Q: The target is a Panacea domain-containing protein from Micrococcaceae, possibly a single domain of it: MAHTDLSSKAANLAQLIFDKLSGAAPLETIKLQKLMYYCQAWSWAIRNRGMFSDAVQAWKHGPVVASLYYEHRQLVVLPKEWEIGDAAAVPAADAELADAVLELYGGRSGWALRDLTHKEDPWVDAWAESNNGAKRGFEISTESMRDYYAKRLKK

The starting design is an 88-residue minibinder: MDEEFRKALEYLRDEVKEYLDEDPDDELARSILEKIDDALEGDPSIEELDDLIELLEKFIKRYPGEPSEAISSVLSIIYVAAMEEEER

Where do they meet?

A: Mainly along the binder's fourth helix, with help from its third helix and the loop between them. The target offers a hydrophobic patch at I30, H61 and W111, and further aromatic surface at W59, Y69 and Y70. Around these lie basic K60, R73, R114 and R136, and acidic E28 and D115. All structures and binding effects here are computed, and none has been checked by experiment.

Q: The first step is E57→Q, in the binder's third helix. What happens?

A: Computed binding stays about level. Glutamate lies against target W111 and forms a salt bridge with R114, but also sits near the like charge of D115. Glutamine only grazes these residues. Losing an attraction and a repulsion together may roughly cancel. The starting design remains the current lead.

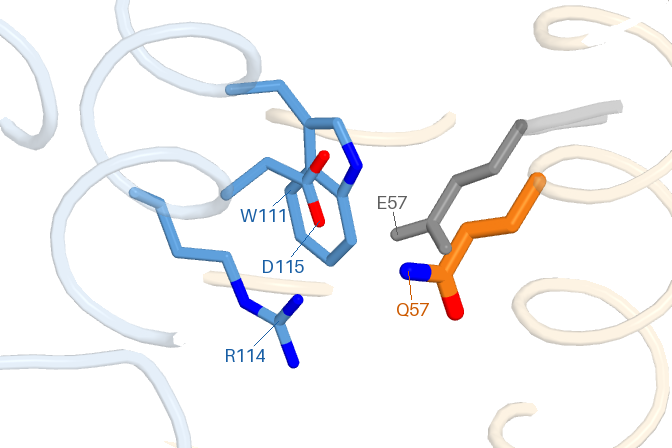
E57→Q beside target W111, R114 and D115, with the old side chain gray, the new one orange and target residues blue. Dashes in these pictures mark polar contacts in a single prediction; the discussion ignores those that don't recur across predictions.

Q: What about D50→N/E87→A, in the third and fourth helices?

A: The predicted effect is positive, and the pair becomes the current lead. N50 gives up the salt bridge to target K60. A87 gives up one to target R73, but still rests on Y69 and Y70 and adds a backbone hydrogen bond to Y70. Binder K61 also pairs with target D115. Alanine may settle more easily against the tyrosines, though this step cannot separate the edits.

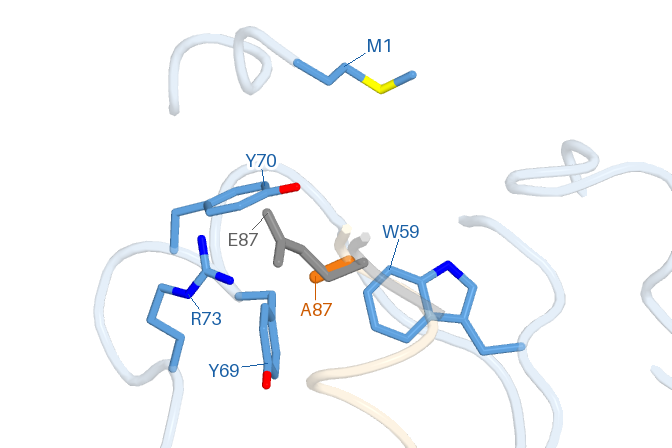
E87→A with target W59, Y69, Y70 and R73.

Q: And E66→D/V80→A, in the loop and fourth helix?

A: Computed binding hardly moves, so neither is kept. The shorter D66 loses its hydrogen bond to target S109. Valine at 80 covers target Q74, L75 and V76, whereas alanine reaches only V76. New contacts may compensate: binder N50 hydrogen-bonds to target H61, and binder M83 meets target I30.

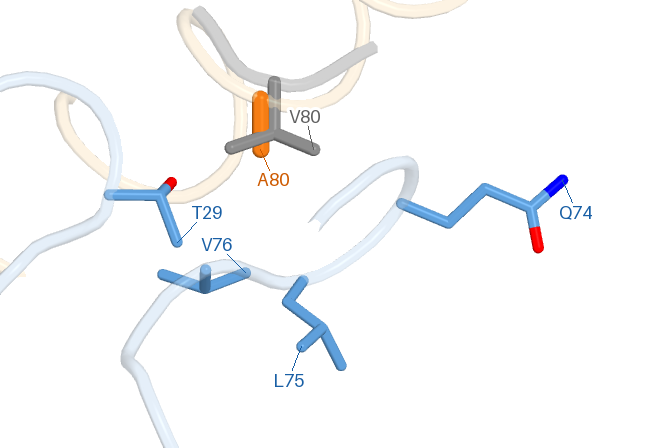
V80→A with target T29, Q74, L75 and V76.

Q: How does E84→D/A87→M fare, near the end of the fourth helix?

A: Computed binding goes down, and the pair is dropped. Aspartate keeps the hydrogen bonds to target Y69 and Q74 but loses the salt bridge with R73. Methionine spreads onto target M1 and W59, yet loses the backbone hydrogen bond to Y70. Either loss could matter, and covering more surface brings no net benefit here.

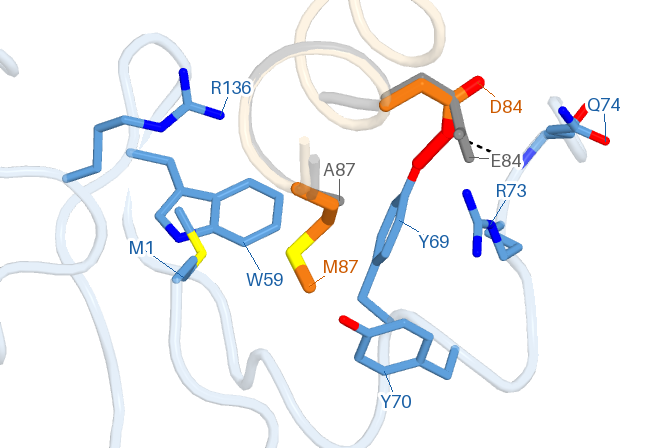
E84→D/A87→M with target W59, Y69, Y70, R73 and Q74.

Q: What does Y79→F do, in the middle of that helix?

A: It has a positive predicted effect and joins the current lead. Both rings sit against target I30, H61, W111 and R114. The tyrosine hydroxyl has no evident hydrogen-bond partner on the target, so removing it probably spares the cost of burying a polar group while preserving the aromatic fit.

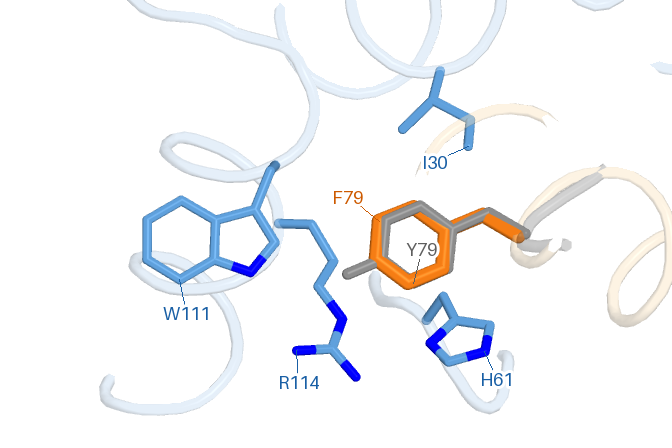
Y79→F amid target I30, H61, W111 and R114.

Q: Next is I46→L/A82→G, in the third and fourth helices.

A: Computed binding goes up, and both are carried forward. Position 46 has no lasting contact with the target as either residue, and position 82 only brushes target H61 before and after. The contacts do not explain the gain.

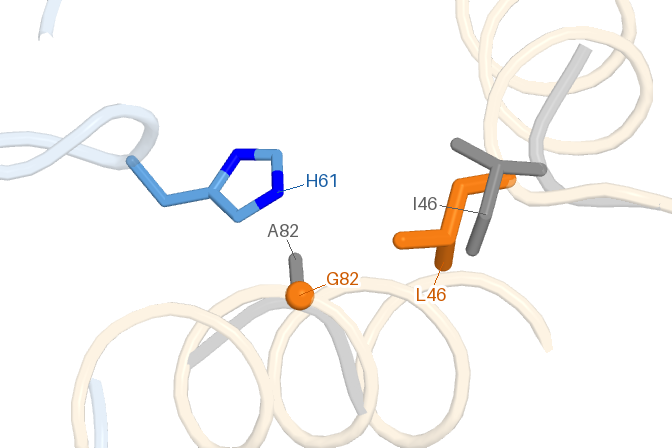
I46→L/A82→G, with target H61.

Q: What if N50→D restores the original residue?

A: The predicted effect is positive, so aspartate returns to the current lead. Asparagine scarcely reaches target K60 and H61, while aspartate forms a salt bridge with K60. The side chains are nearly the same size, which points to charge as the cause. It also suggests that the earlier paired gain came despite D50→N.

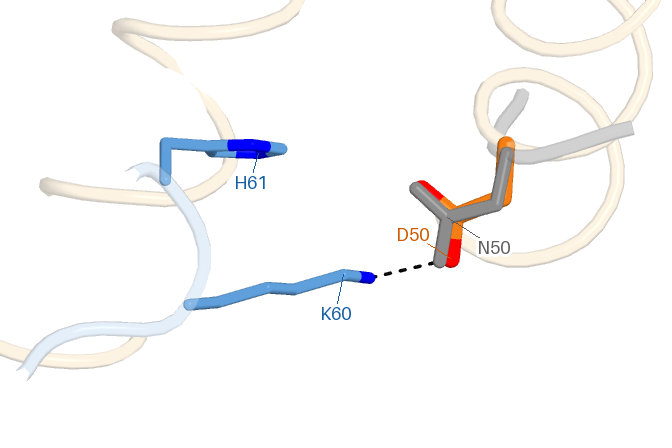
N50→D near target K60 and H61.

Q: How about E86→W, toward the tip of the fourth helix?

A: Down goes computed binding, and the glutamate stays. E86 lies on target W59 and K60 and hydrogen-bonds to the K60 backbone. Tryptophan keeps W59 and reaches W127, G133 and R136, but leaves K60. Binder R88 also loses its backbone hydrogen bond to target R136. The broad ring apparently cannot repay the lost polar contacts.

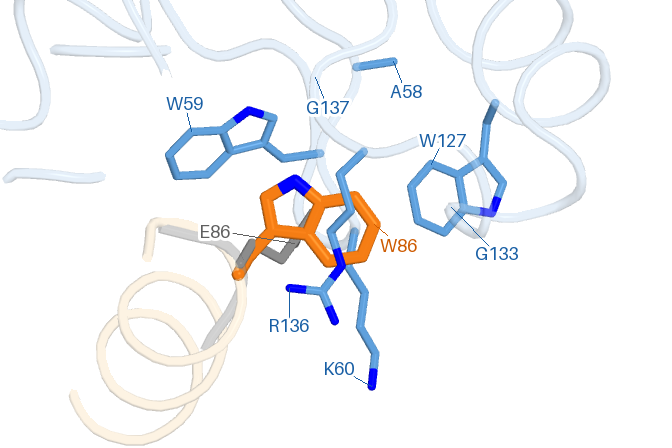
E86→W with target W59, K60, W127, G133 and R136.

Q: And D50→Q/L75→I, in the third and fourth helices?

A: The predicted effect is strongly negative, so both are discarded. Glutamine replaces the salt bridge to target K60 with a plain hydrogen bond. Binder residue 75 touches target W111 either way, although isoleucine branches closer to the backbone and suits helices less well. The lost charge is a plausible cause, but isoleucine may share the blame.

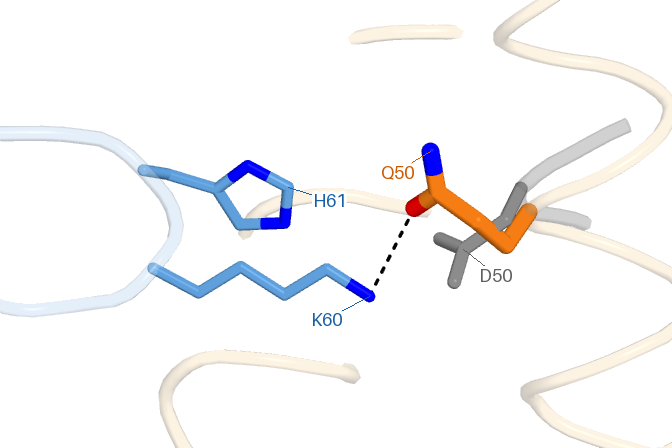
D50→Q near target K60 and H61.

Q: What comes of S72→D/E84→L/R88→Q, along the fourth helix and its tail?

A: The net predicted effect is neutral, and the current lead stands. D72 puts a negative charge near target E28. L84 touches only target Q74, giving up glutamate's hydrogen bonds and its salt bridge with R73. Q88 keeps the backbone hydrogen bond to target R136. Meanwhile binder E66 gains a salt bridge with target R108 and binder P67 meets S109, which may offset the losses.

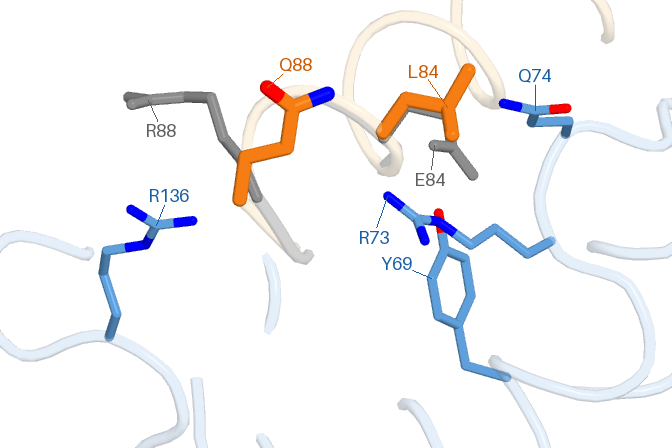
E84→L/R88→Q with target Y69, R73, Q74 and R136.

Q: What about P67→T/F79→L/A87→L, in the loop and fourth helix?

A: Computed binding goes down sharply, and none is kept. Beforehand, P67 rests on target W111, F79 fills the neighboring patch, and A87 lies on target Y69 and Y70. Afterward the binder has no reliable placement, so new contacts cannot be read. A looser loop, the missing ring or crowding at 87 could each contribute.

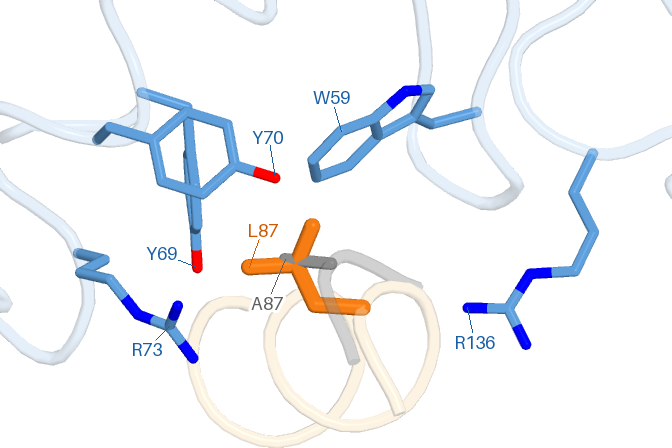
A87→L with target W59, Y69, Y70, R73 and R136.

Q: Suppose S72→D and R88→Q come with a third-helix edit instead, as E57→S/S72→D/R88→Q?

A: Computed binding goes up, and all three enter the current lead. Serine keeps the hydrogen bond and packing with target W111, while shedding both the R114 salt bridge and the repulsion from D115. D72 again sits near target E28, and Q88 has only fleeting contact with R73 and R136. Binder E66 again pairs with target R108, and P67 meets S109. That recurring loop contact may help, but no single edit can take the credit.

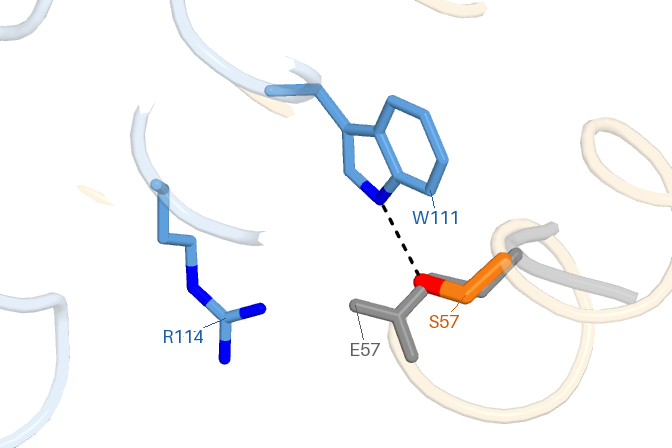
E57→S beside target W111 and R114.

Q: What does D50→N do by itself in this design?

A: Its predicted effect is large and negative, so D50 stays. The salt bridge with target K60 disappears, and asparagine barely reaches the lysine. This mirrors the reverse edit and supports a need for negative charge here.

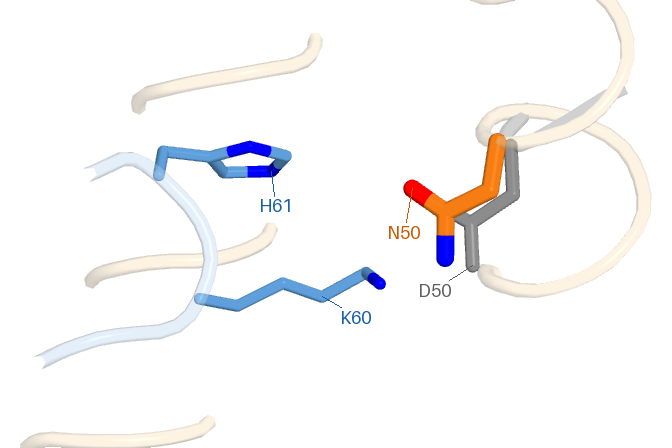
D50→N with target K60 and H61.

Q: And E66→L, in the loop?

A: Computed binding goes down steeply, and the edit is dropped. Glutamate pairs with target R108 and hydrogen-bonds to S109, including its backbone. Leucine can do neither and makes no stable contact. Binder S57 also loses its hydrogen bond to target W111, and K61 and P67 lose packing. E66 seems to anchor this region. The milder result with aspartate came alongside another edit, before the R108 bridge had formed.

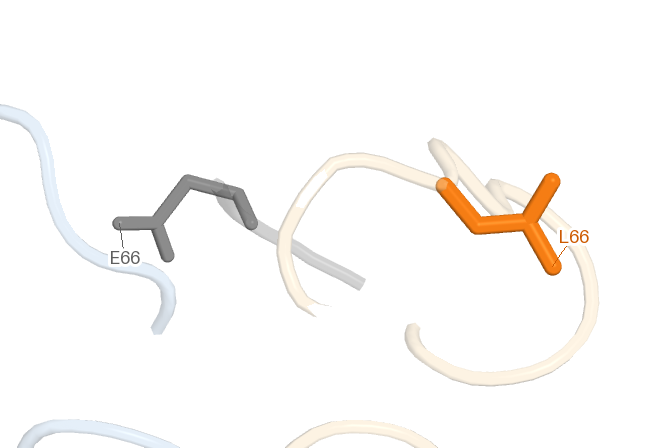
E66→L, with the old binder overlaid on the new pose and no target residue near enough to draw.

Q: What about I77→V, in the fourth helix?

A: Computed binding is essentially unchanged, and I77 remains. Both side chains touch target V76, so isoleucine's extra carbon appears to add little.

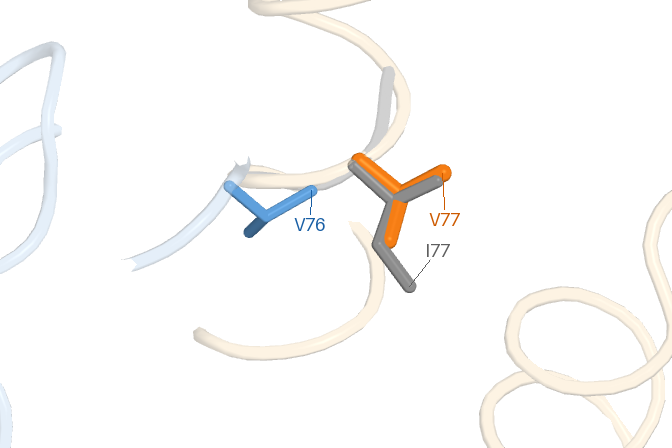
I77→V beside target V76.

Q: Which design is best overall?

A: The one carrying I46→L/E57→S/S72→D/Y79→F/A82→G/E87→A/R88→Q. Its predicted binding is far better than the starting design's, and its interface is modeled with confidence. Its sequence is: MDEEFRKALEYLRDEVKEYLDEDPDDELARSILEKIDDALEGDPSLEELDDLIELLSKFIKRYPGEPSEAIDSVLSIIFVAGMEEEAQ

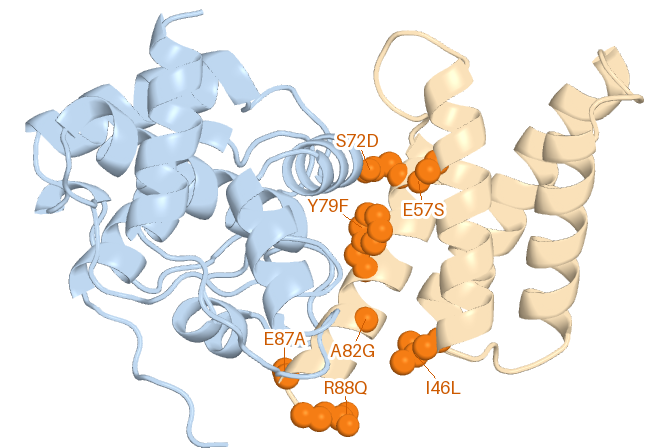
The final complex, with the target pale blue, the binder pale orange and side chains that differ from the start as orange spheres.

Q: What does this target want from a binder?

A: The predictions favor a hydrophobic center held by well-placed acids. Phenylalanine at binder position 79 suits target I30, H61 and W111. Binder I60 and L75 also cover W111, while V80 and M83 extend the nonpolar face. The best-supported polar anchors are aspartate at 50, facing target K60, and glutamate at 66, facing R108 and S109.

With less certainty, they favor glutamate at 86 for the target's K60 backbone, glutamate at 84 for Y69 and R73, alanine at 87 against the tyrosines, and serine at 57 beside W111. Position 77 accepts isoleucine or valine.

They argue against neutral amides at 50, leucine at 66 and tryptophan at 86. Larger hydrophobic residues at 87 also look unpromising, though they appear only alongside other edits.